A helix and a neighbouring strand pose different chemical problems for a binder. The helix has largely satisfied its own backbone hydrogen bonds and offers mostly side chains, while an exposed strand edge offers backbone groups that need precisely placed partners. Here a nanobody faces both on a DUF4062 domain-containing protein from Chloroflexota. All structures and outcomes below, including anything said about binding, are computed predictions and not laboratory measurements.

Target sequence: MPPIRLYVSSSPELAPEREALGRAVASLPVSIGWEIHHTPAPGEPVGEVLPFVASCDLYVAILGADFAAPMGSEWQRAMEGERYVLAFYREGLHSPSAQWVLQQRQVEWEPFTSVGDLEGLLVRRLARVLLDRGERLGLHLEDVEGLLALLAEEGERPDEPDRRRGAGRSGVILGREGPAR

Starting nanobody: QVQLVESGGGSVQAGGSLRLSCAASGSISSLQTMAWFRQAPGKGREGVAVIFNGVPRNDAVKGRFTISQDNAKNTLYLQMNSLKPEDTAMYYCAAIRKGGEIIISPRPEYYDYWGQGTQVTVSS

Residues are numbered sequentially along each chain, with no antibody numbering scheme. In the starting design, the binder's CDR2 loop lies against the target helix around G22 to S27 and reaches the loop after it, while CDR3 runs beside the target strand from W34 to H37. Each new design is built from the current lead and compared with it.

## Design 1: positions 102 and 105

Q: What follows from two CDR3 mutations, I to L at position 102 and S to T at position 105?

A: The design ranks worse than the starting sequence, which remains the lead. Binder I102 rests against target I36 and shares a backbone hydrogen bond with it, while binder S105 only grazes target G33. The variant has no reliable predicted placement, and this comparison alone cannot separate the two mutations.

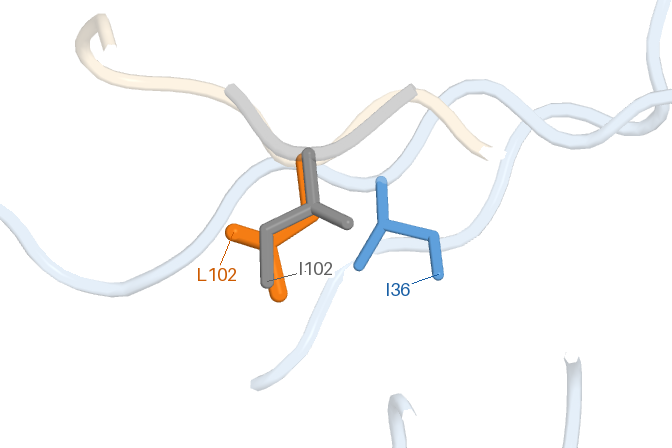
I to L at binder position 102 beside target I36, with the old side chain in gray, the new one in orange and target residues in blue. In every panel, a dashed line is a polar contact in that particular model; the description keeps to bonds found in a majority of the models.

## Design 2: position 57

Q: How does R to V at position 57, in CDR2, fare?

A: It ranks far worse and is discarded. Binder R57 hydrogen-bonds to the backbone of target I32. Valine is short and has no side-chain donor, so losing that link may explain why no dependable binding mode emerges.

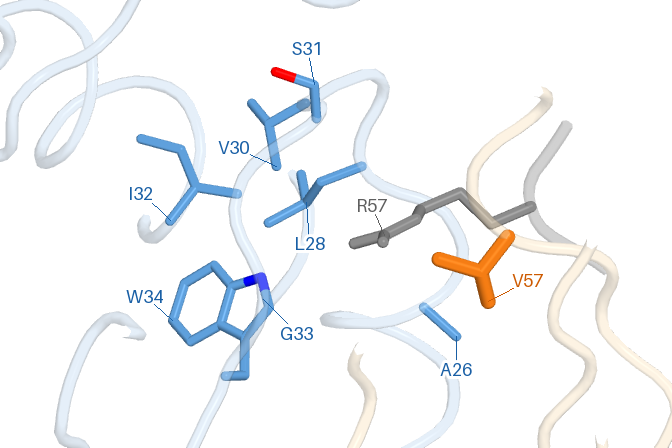
R to V at binder position 57, with target A26, L28 and V30 to W34.

## Design 3: position 102

Q: What does I to L at position 102 do by itself?

A: Alone, it also underperforms in silico, so the lead stands. The complex again becomes uncertain, showing that the decline does not require the mutation at 105. Isoleucine branches next to the backbone and favors extended conformations, which may suit pairing with target I36 better than leucine does.

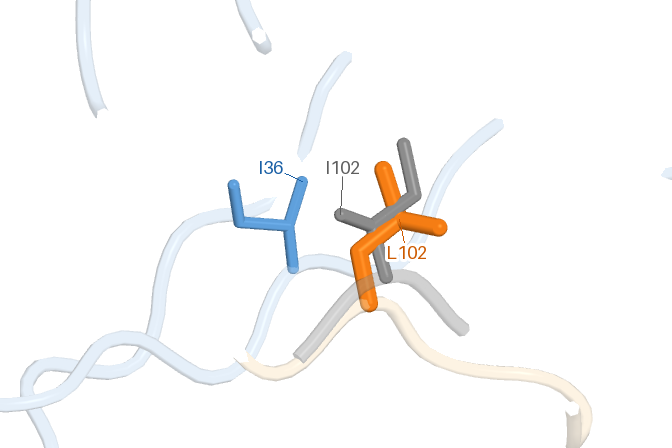
I to L at binder position 102, beside target I36.

## Design 4: positions 55 and 57

Q: What happens in CDR2 with V to M at position 55 and R to F at position 57?

A: The pair ranks far worse and is dropped. Binder V55 sits against target R23, A26 and S27. Methionine lengthens that side chain, while phenylalanine removes the donor with which binder R57 reaches the target backbone. Either could be responsible for the unresolved placement.

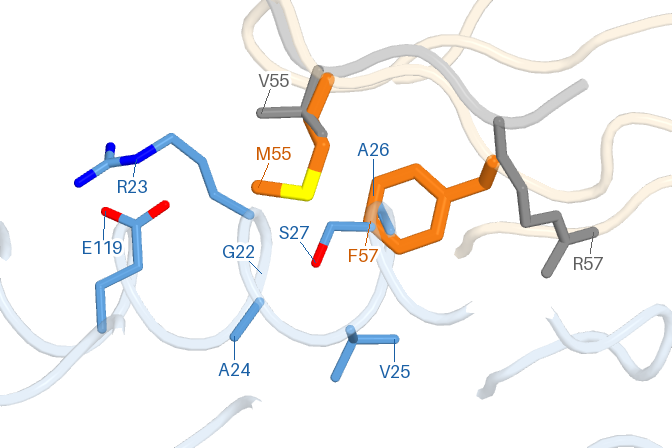
V to M at binder position 55 and R to F at 57, laid onto the earlier design's pose, with target G22 to S27 and E119.

## Design 5: position 55

Q: And V to L at position 55 alone?

A: This design ranks worse, leaving the lead unchanged. With leucine in place of the valine that meets target R23, A26 and S27, the nanobody cannot be positioned with confidence. Leucine and methionine both extend farther than valine, so the helix surface may leave room only for a compact group.

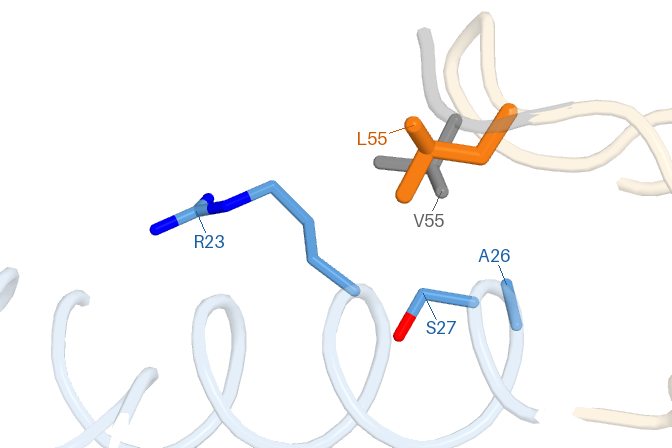
V to L at binder position 55, with target R23, A26 and S27.

## Design 6: position 56

Q: What is the effect of P to T at position 56, in CDR2?

A: The ranking is about the same, and proline is retained. Both side chains merely brush target A26. Binder F52 gains contact with target A26 and binder R57 with target V30, while binder I104 loses target G22. Position 56 appears peripheral.

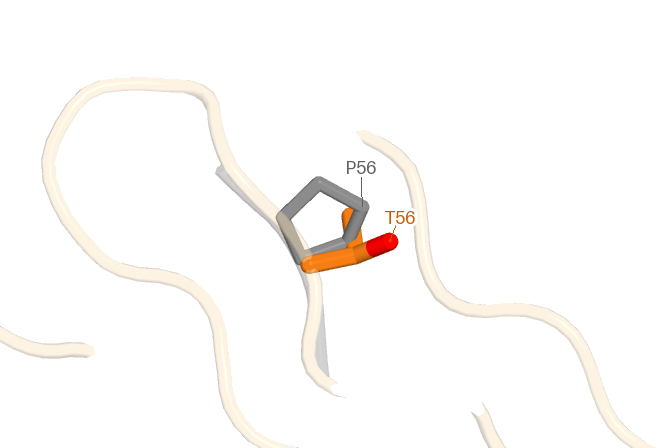
P to T at binder position 56, with no target residue near enough to be drawn.

## Design 7: position 104

Q: How does I to F at position 104, in CDR3, compare?

A: It underperforms in silico by a wide margin and is set aside. Binder I104 joins both parts of the site: its side chain lies against target G22, V25 and A26, and its backbone pairs with target W34. The variant yields no trustworthy pose, perhaps because a rigid ring is hard to fit between helix and strand.

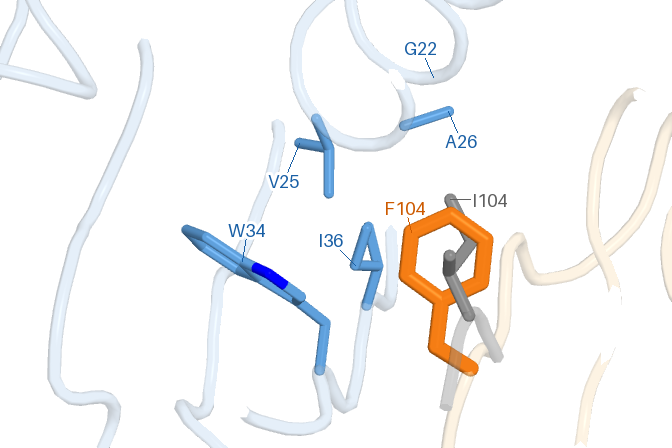
I to F at binder position 104, with target G22, V25, A26, W34 and I36.

## Design 8: positions 101 and 105

Q: What comes of E to P at position 101 together with S to T at position 105, both in CDR3?

A: The design ranks better and becomes the current lead, carrying both mutations forward. Binder E101 touched target H37, and P101 touches both H37 and E35. Binder T105, like the serine, only skims target G33. Elsewhere, binder K62 forms a salt bridge with target E142, and binder I104 loses contact with target G22 and V25.

Proline may stiffen the loop, and it removes a negative charge near target E35. Neither mutation is tested alone, however, so the credit belongs to the pair.

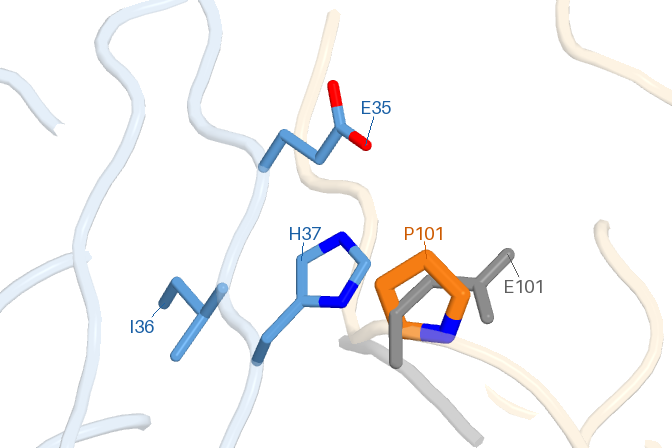
E to P at binder position 101, with target E35, I36 and H37.

## Design 9: position 102

Q: What does I to L at position 102 do in this new background?

A: It ranks worse, so isoleucine stays. This time the pose is well defined, and binder L102 keeps both the side-chain contact and the backbone hydrogen bond with target I36. The contacts do not explain the decline, though isoleucine's strand preference remains a plausible reason.

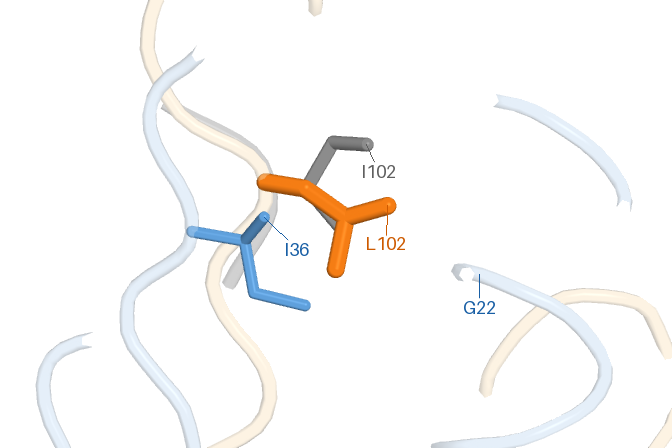
I to L at binder position 102, with target G22 and I36.

## Design 10: positions 57 and 59

Q: How do R to Y at position 57 and D to R at position 59 fare together in CDR2?

A: They underperform in silico, and neither is kept. In the current lead, binder R57 hydrogen-bonds to the backbone of target V30 and I32. Y57 keeps those links, adds one to target S31, and lies against target A26, V30 and S31. Binder D59 was at the fringe of target V30 and S31, whereas R59 has no stable contact. Added contacts evidently do not guarantee a better ranking, and the cost could come from either mutation.

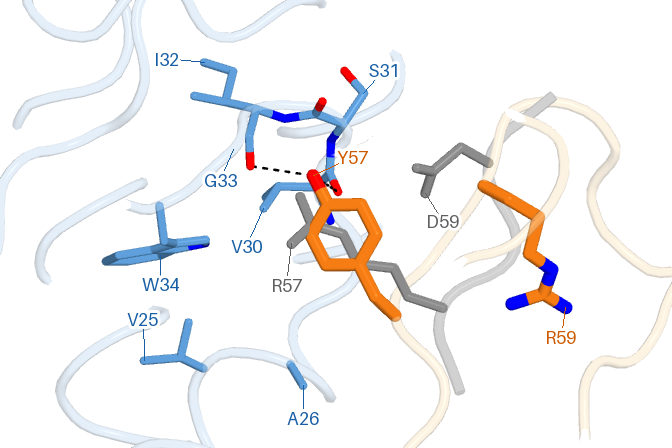
R to Y at binder position 57 and D to R at 59, with target V25, A26 and V30 to W34.

## Design 11: position 103

Q: What results from I to Y at position 103, in CDR3?

A: Tyrosine outperforms isoleucine in silico, and this design takes over as the current lead. Both side chains lie against target E35. Binder I104 regains target V25, while binder P101 loses target E35. A broad ring with a polar tip may cover the glutamate better than a purely aliphatic group, although no new hydrogen bond appears.

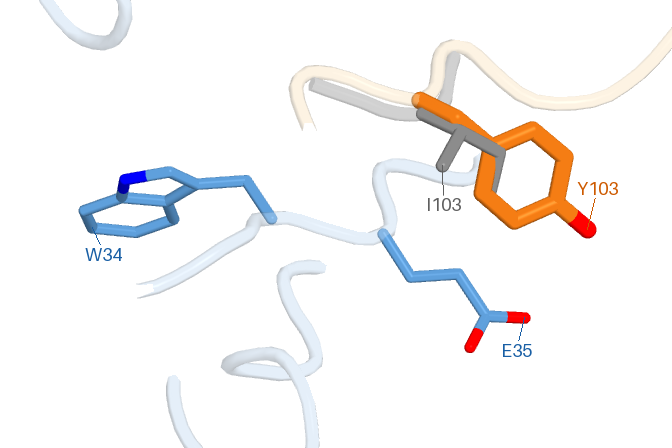
I to Y at binder position 103, with target W34 and E35.

## Design 12: position 103

Q: What about Y to G at position 103?

A: The design ranks far worse, and Y103 stays. Glycine removes the side chain that covers target E35, and no convincing complex is predicted. It also loosens the backbone between binder I102 and I104, which both pair with the target strand. Either effect would fit the order of tyrosine, then isoleucine, then glycine.

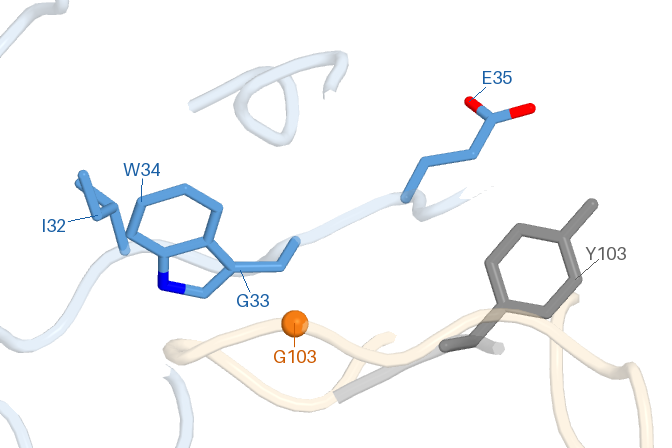
Y to G at binder position 103, laid onto the earlier design's pose, with target I32 to E35.

## Design 13: position 53

Q: How does N to S at position 53, in CDR2, compare?

A: Serine ranks better and is carried forward in the new lead. Binder N53 simply touched target R23, whereas S53 contacts and hydrogen-bonds to both E19 and R23. Binder F52 gains those same target residues and binder I104 recovers target G22, though binder R57 loses its bond to target V30. The smaller side chain, whose hydroxyl can both donate and accept, probably lets CDR2 settle closer to the helix.

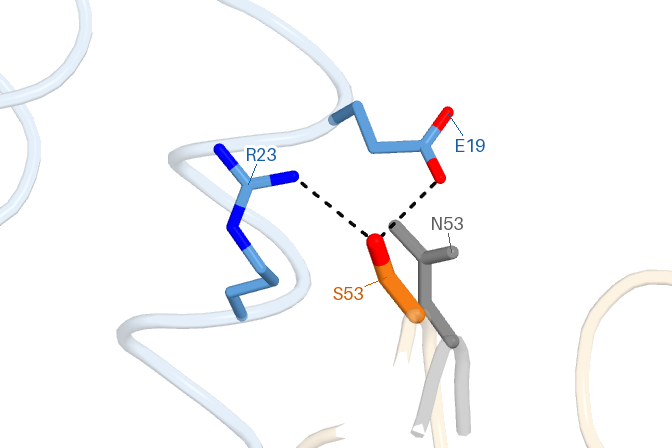
N to S at binder position 53, with target E19 and R23.

## Design 14: positions 57 and 104

Q: What follows from R to P at position 57 in CDR2, combined with I to F at position 104 in CDR3?

A: The combination ranks far worse and is not adopted. Binder R57 now lies against target A26 and S31 and bonds to the backbone of S31 and I32, but P57 only grazes A26. Binder F104 keeps its backbone pairing with target W34 and its contacts with V25 and A26, trading G22 for contact with W34 and I36.

The nanobody shifts: binder T105 gains a hydrogen bond to the backbone of target W34, while binder S53 loses target R23 and its close fit against E19. Both mutations are plausible causes, since F104 did poorly alone and proline cannot donate a hydrogen bond.

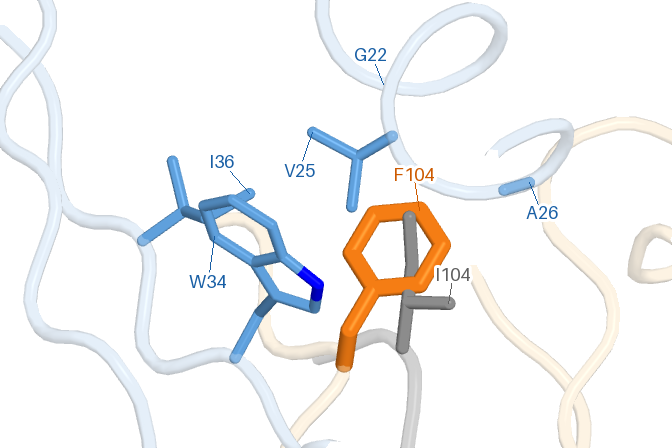
I to F at binder position 104, with target G22, V25, A26, W34 and I36.

## Design 15: position 52

Q: What does F to Y at position 52, in CDR2, do?

A: The two designs rank roughly level, so phenylalanine remains. Either ring lies against target E19, G22 and R23. The added hydroxyl makes no new bond to the target, suggesting that the ring supplies the useful contact.

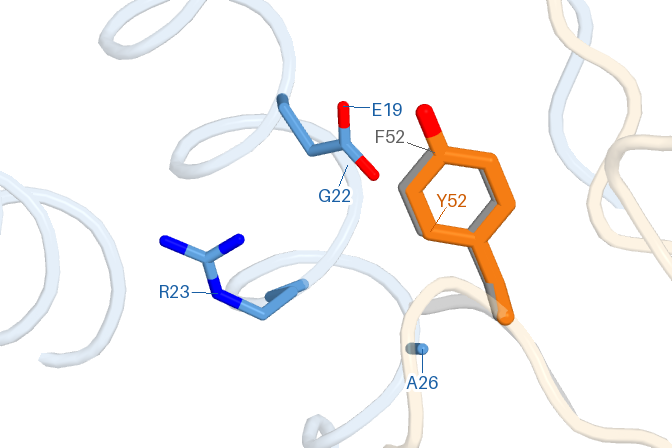
F to Y at binder position 52, with target E19, G22, R23 and A26.

## Design 16: positions 52 and 101

Q: How does the design fare with F to G at position 52 in CDR2 and P to S at position 101 in CDR3?

A: It underperforms heavily in silico, and the current lead holds. Glycine strips away the ring covering target E19, G22 and R23, while serine replaces the rigid proline beside target H37. The placement becomes unreliable. Lost surface and added flexibility could both contribute, but their shares are unknown.

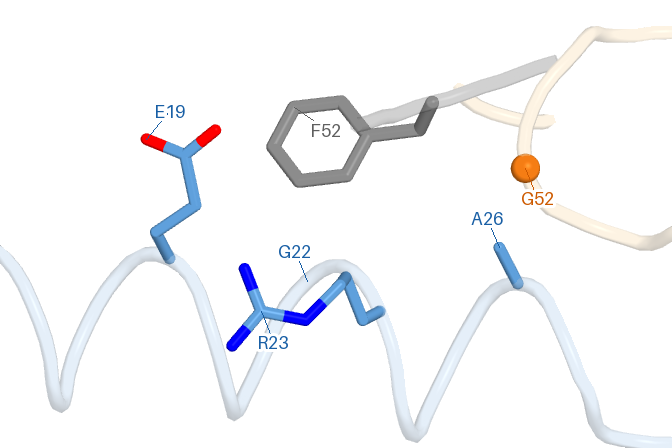
F to G at binder position 52, laid onto the earlier design's pose, with target E19, G22, R23 and A26.

## Design 17: position 57

Q: What is the effect of R to L at position 57?

A: Leucine ranks far worse, so arginine is kept, and the variant has no secure pose. Leucine might imitate binder R57's contact with target A26 and S31, but not its hydrogen bonds to the S31 and I32 backbone. Every design lacking a side-chain donor here drops steeply, while the tyrosine design drops less, which suggests that these bonds matter.

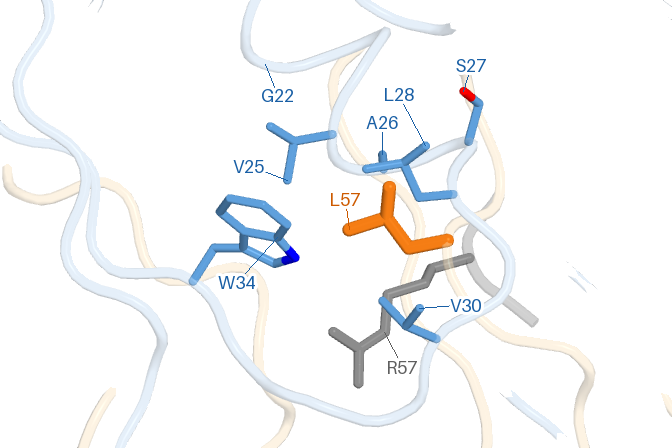
R to L at binder position 57, laid onto the earlier design's pose, with target G22, V25 to L28, V30 and W34.

## What this target asks for

Design 13 is the best overall, ranking far better than the start with a confidently predicted interface. It carries N to S at position 53, E to P at position 101, I to Y at position 103 and S to T at position 105.

Final sequence: QVQLVESGGGSVQAGGSLRLSCAASGSISSLQTMAWFRQAPGKGREGVAVIFSGVPRNDAVKGRFTISQDNAKNTLYLQMNSLKPEDTAMYYCAAIRKGGPIYITPRPEYYDYWGQGTQVTVSS

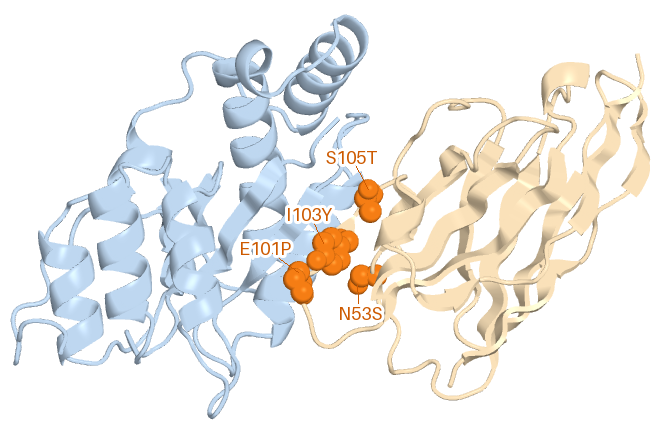
The whole final complex, with the target in pale blue, the binder in pale orange and the side chains that differ from the start as orange spheres.

Against the target helix, the predictions favor an aromatic ring at binder position 52, a small hydroxyl at 53 for target E19 and R23, and a compact valine at 55. At 57 they favor arginine, which reaches the backbone of the target loop at S31 and I32. Position 56 tolerates either proline or threonine.

Along the target strand, they favor isoleucines at binder positions 102 and 104, paired backbone to backbone with target I36 and W34, and a tyrosine between them covering target E35. Binder P101 beside target H37 is supported only together with T105. Binder R107 also hydrogen-bonds to the backbone of target M1, but is never varied.

The predictions argue against nonpolar replacements at 57, longer side chains at 55, leucine at 102, glycine at 103, phenylalanine at 104, and giving up the ring at 52 and the proline at 101 together.